Researcher: The target is the delta subunit of coenzyme F420-reducing hydrogenase from Archaeoglobaceae, and its site is a mostly helical surface bordered by loops.

Target sequence: MTRILGFACQWCAYKAIDLAGQLKLTYPDSIRIVRVPCSGRVDAELILSAFKEGFDGVFVAGCPENECHYRCGNVYAERRVKILKSMLHSMNIEPTRLEFVGISSSDAPGFVRFARMFHERIEKLGKRW

Starting minibinder, 67 residues: PSARERRIALLERLFRRGIRRVNRLMRELEALPDSDVARDAELRRRIRATFTDVGAWMIETDRLKAA

Modeller: The binder's two helices lie against a hydrophobic patch formed by target Leu48, Ile83, Leu84, Met87 and Met91, with charged residues around it. Every structure and outcome here is a computed prediction, with no laboratory measurement behind it.

Researcher: With the start as the current lead, does mutating binder phenylalanine 15 to tyrosine predict tighter or looser binding?

Modeller: Looser in the prediction, so Phe15 stays. Both rings rest against target Lys52, and tyrosine adds a hydrogen bond to the backbone of target Leu48. That bond may not repay the cost of stripping water from the hydroxyl.

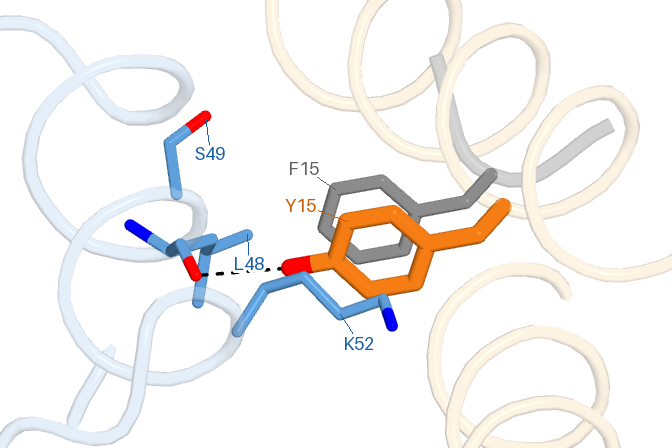
Phenylalanine 15 to tyrosine, with the old side chain gray, the new one orange, and target Leu48, Ser49 and Lys52 blue. Dashes in these pictures mark polar contacts in a single prediction; the discussion ignores those that don't recur across predictions.

Researcher: Do phenylalanine 51 to proline, threonine 52 to isoleucine and isoleucine 59 to phenylalanine together weaken or strengthen the modelled association?

Modeller: They are predicted to weaken it greatly and are dropped. Binder Phe51 touches target Leu48, Leu84, Met87, Leu88 and Met91, whereas Pro51 has no lasting contact, nor does Phe59. Binder Ile52 reaches target Met87 and Met91, and the binder shifts position. Proline plausibly removes central packing and distorts the helix, though its effect is not isolated.

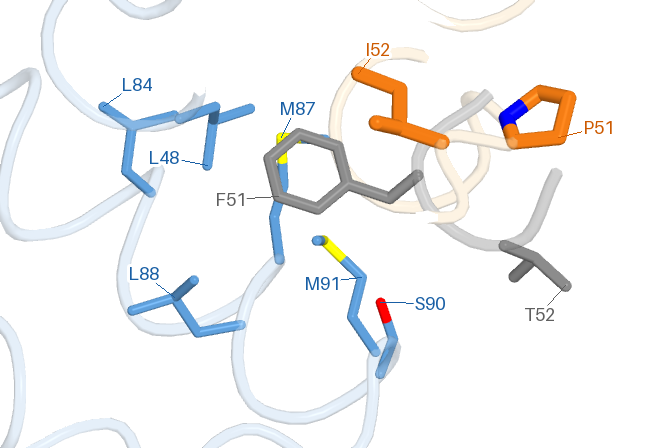
Phenylalanine 51 to proline and threonine 52 to isoleucine, with target Leu48, Met87, Ser90 and Met91.

Researcher: Up, down or flat: where does predicted binding go with valine 22 to phenylalanine, valine 54 to isoleucine and isoleucine 59 to glutamine?

Modeller: Sharply down in the prediction, so none is kept. Binder Phe22 trades target Leu48 for Ala44, Leu84 and Met87, while positions 54 and 59 still only graze the target. The first helix loses other contacts with target Leu48 and Lys52, suggesting that the bulky ring may pry it away.

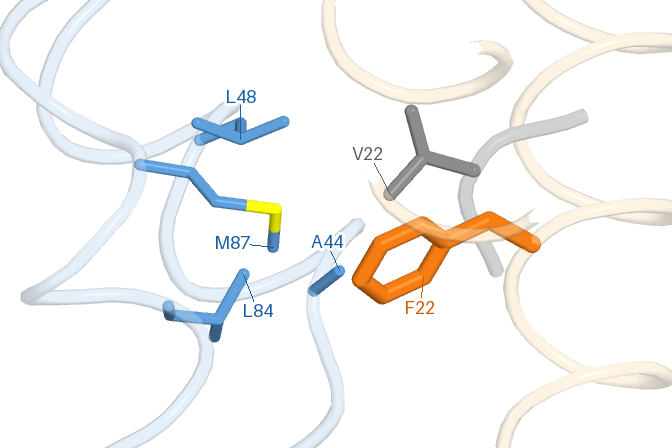
Valine 22 to phenylalanine, with target Ala44, Leu48, Leu84 and Met87.

Researcher: Does isoleucine 59 to arginine undermine what the current lead does well?

Modeller: No, it improves predicted binding, and this mutant becomes the current lead. On the second helix, isoleucine hardly reaches target Asn92. Arginine lies against target Asn92 and Trp129 and hydrogen-bonds to the Met91 backbone. Its length and polar tip seem to suit this edge of the site.

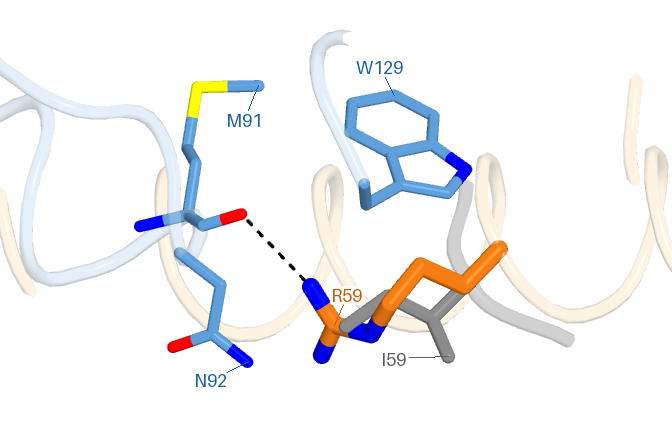
Isoleucine 59 to arginine, with target Met91, Asn92 and Trp129.

Researcher: If we change phenylalanine 51 to leucine, is the binder expected to hold on any differently?

Modeller: Yes, it is expected to hold on better, and Leu51 joins Arg59 in the current lead. Leucine keeps target Leu48, Met87 and Met91 while giving up Leu84 and Leu88. A smaller hydrophobic side chain may sit more comfortably here, even with fewer contacts.

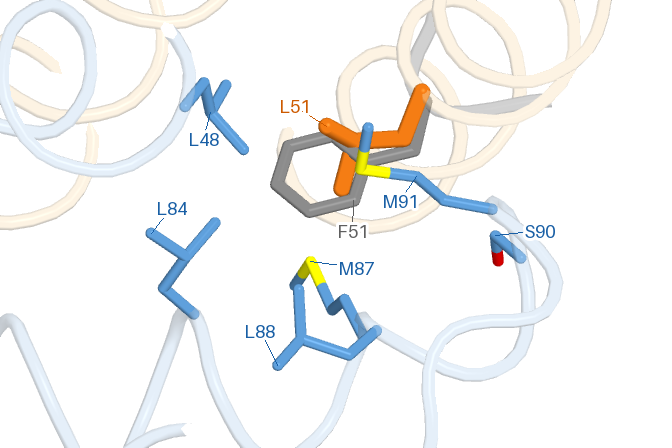
Phenylalanine 51 to leucine, with target Leu48, Leu84, Met87, Leu88 and Met91.

Researcher: Is a mutant combining isoleucine 19 to leucine, leucine 29 to phenylalanine and glutamate 30 to alanine modelled as tighter or looser?

Modeller: It is modelled as looser and is set aside. Binder positions 19 and 29 keep their partners, with Leu19 adding target Ser49. Ala30 loses the salt bridge to target Arg80 and a backbone hydrogen bond with Arg79, and binder Val22 and Leu51 come off target Leu48. Either the polar or the packing losses could be responsible.

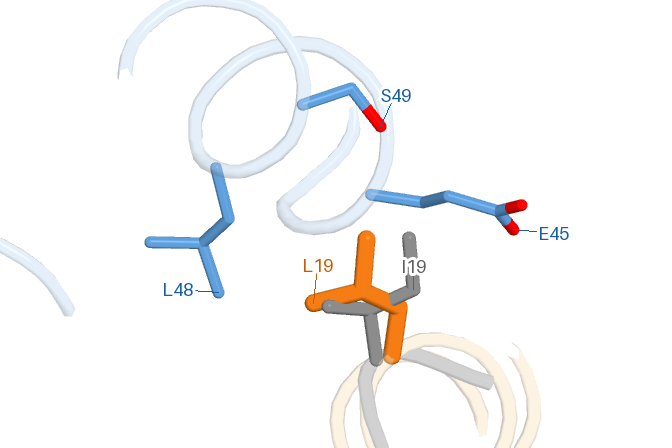
Isoleucine 19 to leucine, with target Glu45, Leu48 and Ser49.

Researcher: Does valine 54 to leucine weaken or strengthen the computed association?

Modeller: Neither, as computed, so Val54 stays. Valine skims target Met91, and leucine only brushes Met91 and Leu48. Neither appears close enough to contribute much.

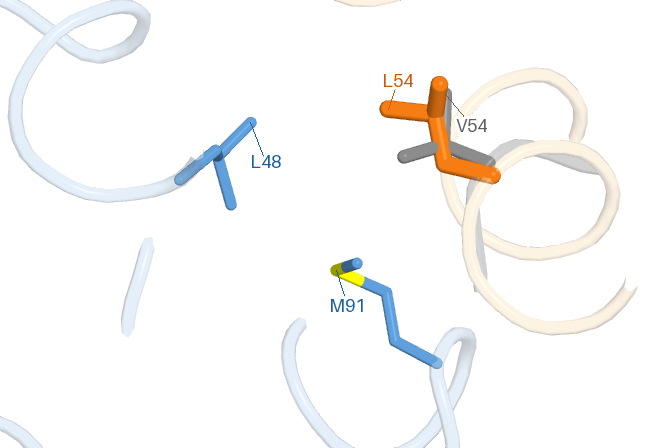
Valine 54 to leucine, with target Leu48 and Met91.

Researcher: Is predicted binding up, down or flat with valine 22 to methionine, threonine 52 to leucine and methionine 58 to valine?

Modeller: Predicted binding goes down, and the current lead stands. Binder Met22 adds target Ala44, but Leu52 cannot make threonine's hydrogen bond to the backbone of target Ser90. The shorter Val58 keeps target Lys52 and Trp129 while losing target Phe51 and Met91. Binder Arg59 also loses its hydrogen bond, so the cause could be shared.

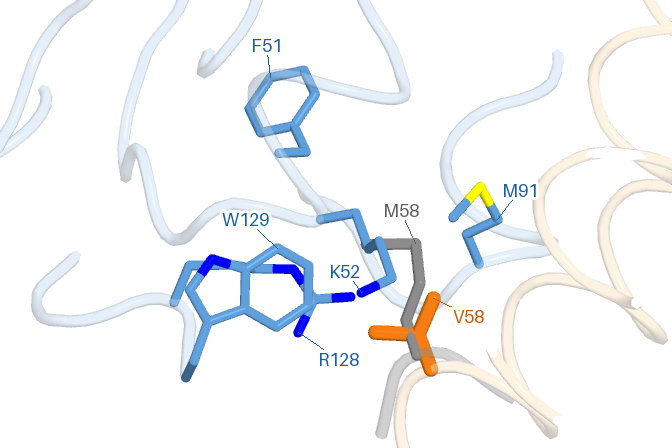
Methionine 58 to valine, with target Phe51, Lys52, Met91 and Trp129.

Researcher: Does leucine 51 to tyrosine undermine the current lead?

Modeller: Yes, predicted binding falls steeply, so Leu51 stays. Tyrosine keeps leucine's partners, adds target Leu84, Leu88 and Ser90, and hydrogen-bonds to the Leu84 backbone. However, binder Thr52 and Met58 each lose a contact. A large ring with a polar tip probably crowds this hydrophobic spot.

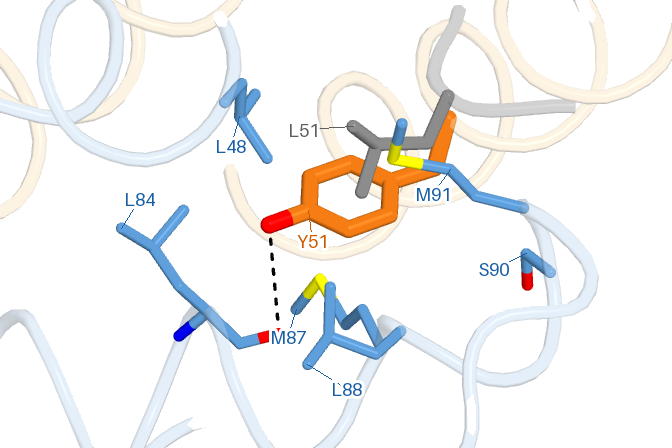
Leucine 51 to tyrosine, with target Leu48, Leu84, Met87 and Met91.

Researcher: With glycine 55 to asparagine, does the modelled hold change?

Modeller: Yes, the modelled hold loosens, and Gly55 is retained. Asparagine presses against target Met91, which glycine scarcely meets, but binder Thr52 and Arg59 lose their hydrogen bonds to the target backbone. Having no side chain here may let the second helix approach closely.

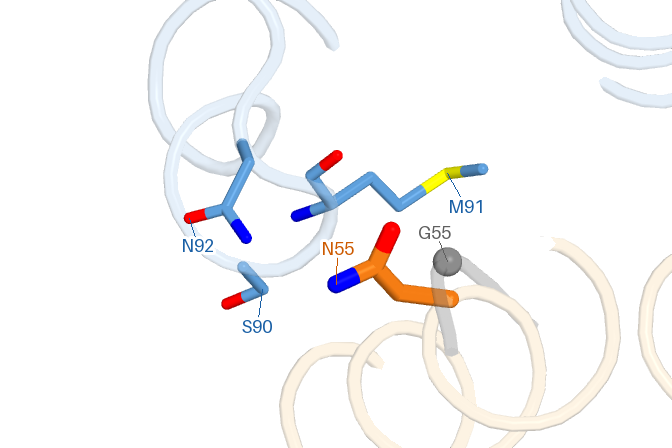
Glycine 55 to asparagine, with target Ser90, Met91 and Asn92.

Researcher: Should we expect a tighter or looser binder from isoleucine 47 to valine?

Modeller: Neither; predicted affinity roughly matches the current lead, which keeps Ile47. Both side chains sit against target Met87, so the extra carbon seems dispensable.

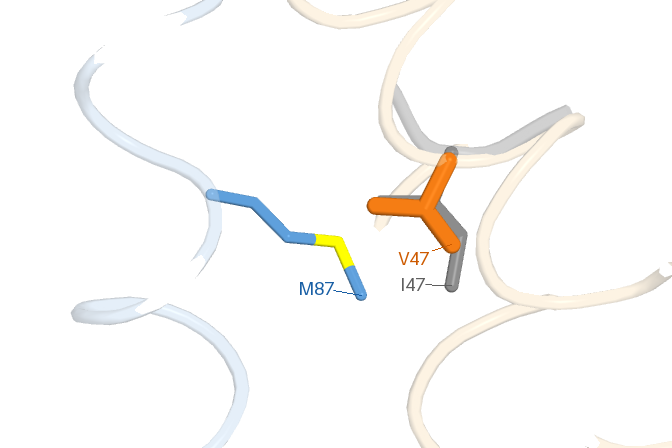
Isoleucine 47 to valine, with target Met87.

Researcher: Does isoleucine 19 to tyrosine weaken or strengthen the predicted association?

Modeller: It weakens it in the prediction, so Ile19 stays. Tyrosine keeps target Glu45 and Leu48 and adds Ser49, but binder Met58 trades target Phe51 for Leu48, and binder Arg44 nears the similarly charged target Arg79. The larger ring may disturb how both helices sit.

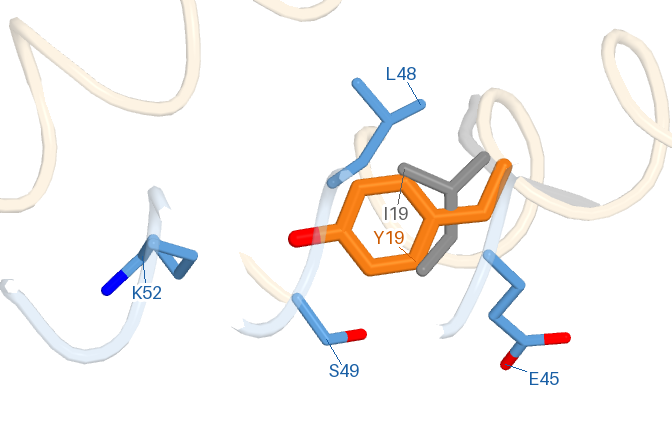
Isoleucine 19 to tyrosine, with target Glu45, Leu48, Ser49 and Lys52.

Researcher: Does aspartate 62 to glutamine send computed binding up or down, or leave it flat?

Modeller: Computed binding is flat, and Asp62 remains. Aspartate forms a salt bridge with target Arg128 and a hydrogen bond with Trp129, while glutamine simply leans on Trp129. Such peripheral polar bonds may be worth little because water competes for them.

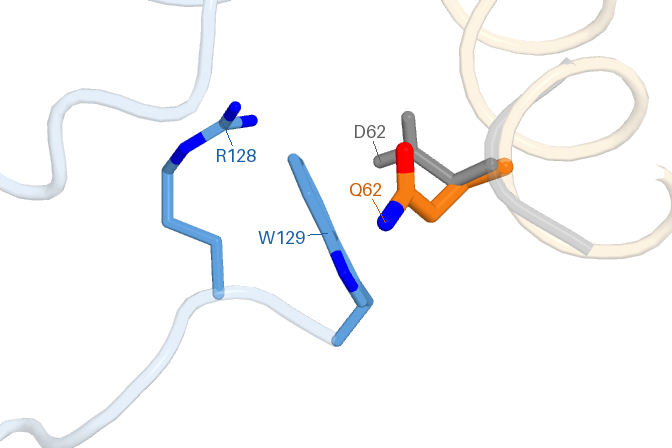
Aspartate 62 to glutamine, with target Arg128 and Trp129.

Researcher: Do phenylalanine 15 to isoleucine, methionine 26 to isoleucine and arginine 48 to asparagine undermine what the current lead does well?

Modeller: No, they are predicted to build on it, and all three enter the current lead. Binder Ile15 keeps target Lys52 but loses Ser49, and binder Ile26 keeps target Ile83 but loses Arg80. Binder Asn48 retains target Met87 and adds a hydrogen bond to Ser90. Binder Lys65 also no longer sits near target Lys52. The new bond and reduced repulsion may help, but no single mutation can be credited.

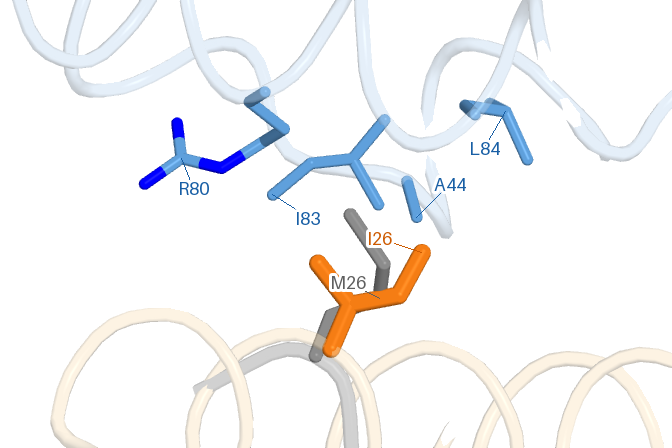
Methionine 26 to isoleucine, with target Ala44, Arg80, Ile83 and Leu84.

Researcher: If we swap in glutamate 30 to lysine, arginine 44 to glutamate and leucine 51 to alanine, is the expected hold any different?

Modeller: Yes, it is expected to slip, and the mutant is dropped. Binder Lys30 loses the salt bridge to target Arg80, binder Glu44 leaves target Met87, and binder Ala51 no longer reaches target Leu48. A new salt bridge from binder Asp40 to target Arg79 apparently cannot offset the combined losses.

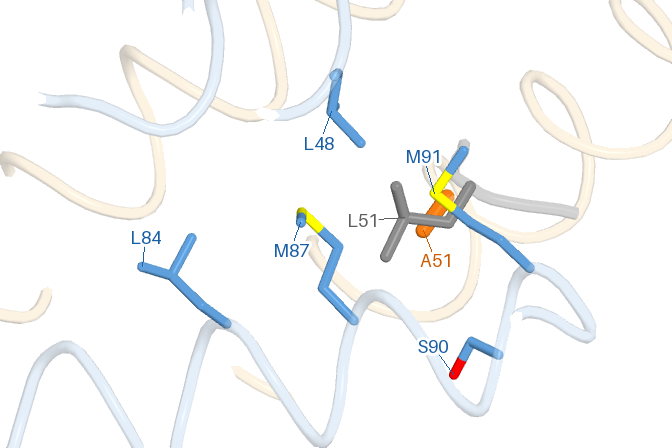
Leucine 51 to alanine, with target Leu48, Met87 and Met91.

Researcher: Is the aspartate 34 to tyrosine mutant predicted to be tighter or looser?

Modeller: Neither; predicted affinity is about the same, so Asp34 stays. This position lies in the binder's connecting loop, where neither side chain consistently touches the target.

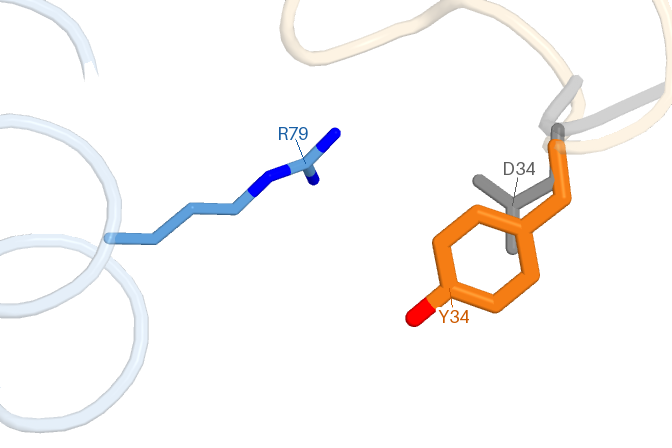
Aspartate 34 to tyrosine, with target Arg79.

Researcher: Does asparagine 23 to alanine weaken or strengthen the modelled association?

Modeller: Neither, as modelled, and Asn23 is kept. From the first helix, asparagine hydrogen-bonds to target Asp43 and the backbone of Ala44 and Glu45, whereas alanine only touches Glu45. The contacts do not explain why that loss costs so little.

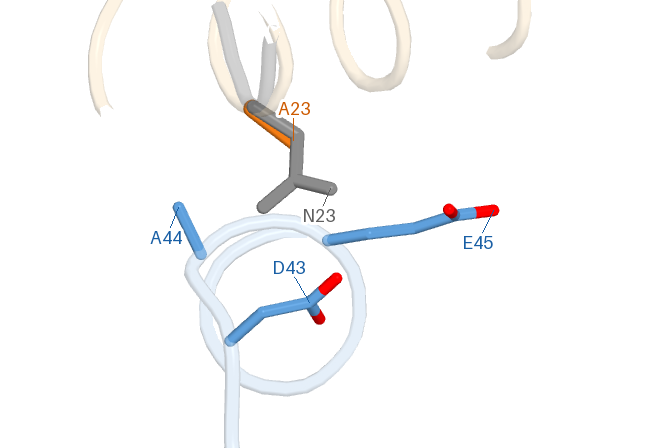
Asparagine 23 to alanine, with target Asp43, Ala44 and Glu45.

Researcher: Which design is best overall?

Modeller: The one carrying isoleucine 59 to arginine, phenylalanine 51 to leucine, phenylalanine 15 to isoleucine, methionine 26 to isoleucine and arginine 48 to asparagine. It is predicted to bind far better than the start, with a confidently modelled interface.

Its sequence: PSARERRIALLERLIRRGIRRVNRLIRELEALPDSDVARDAELRRRINATLTDVGAWMRETDRLKAA

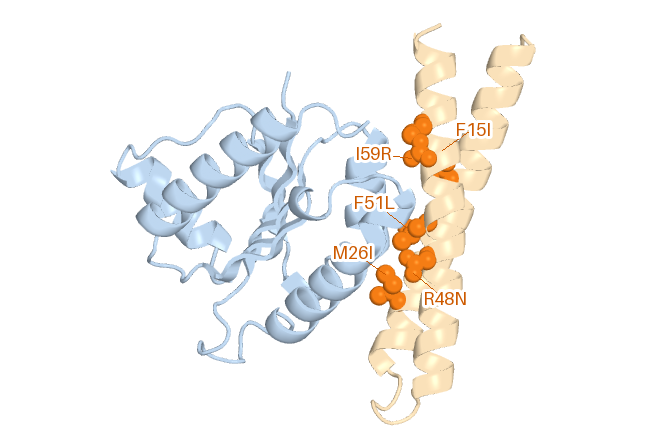
The whole final complex, with the target pale blue, the binder pale orange and side chains that differ from the start as orange spheres.

Researcher: What does this target want from a binder?

Modeller: The predictions favor medium-sized aliphatic side chains over the hydrophobic patch. The clearest case is binder position 51, facing target Leu48, Met87 and Met91, where leucine beats phenylalanine and tyrosine does far worse than leucine. Binder Ile19 and Val22 cover target Leu48, binder Ile26 and Leu29 cover target Ile83, and isoleucine or valine at 47 covers target Met87. Binder Met58 stretches to target Met91 and Trp129.

Around that patch, they favor arginine at binder position 59, bonding to the backbone of target Met91. The best design also has Asn48 and Thr52 bonding to target Ser90, and Glu30 pairing with target Arg80, though the evidence for these comes only from combined mutations. Binder positions 23, 34, 54 and 62 tolerate the substitutions tried.

The predictions argue against tyrosine at binder positions 15, 19 and 51, and against asparagine in place of Gly55. Less certainly, they disfavor bulk at 22, valine at 58, and proline or alanine at 51. On this surface, added contacts seem to be a poor trade when they displace existing ones.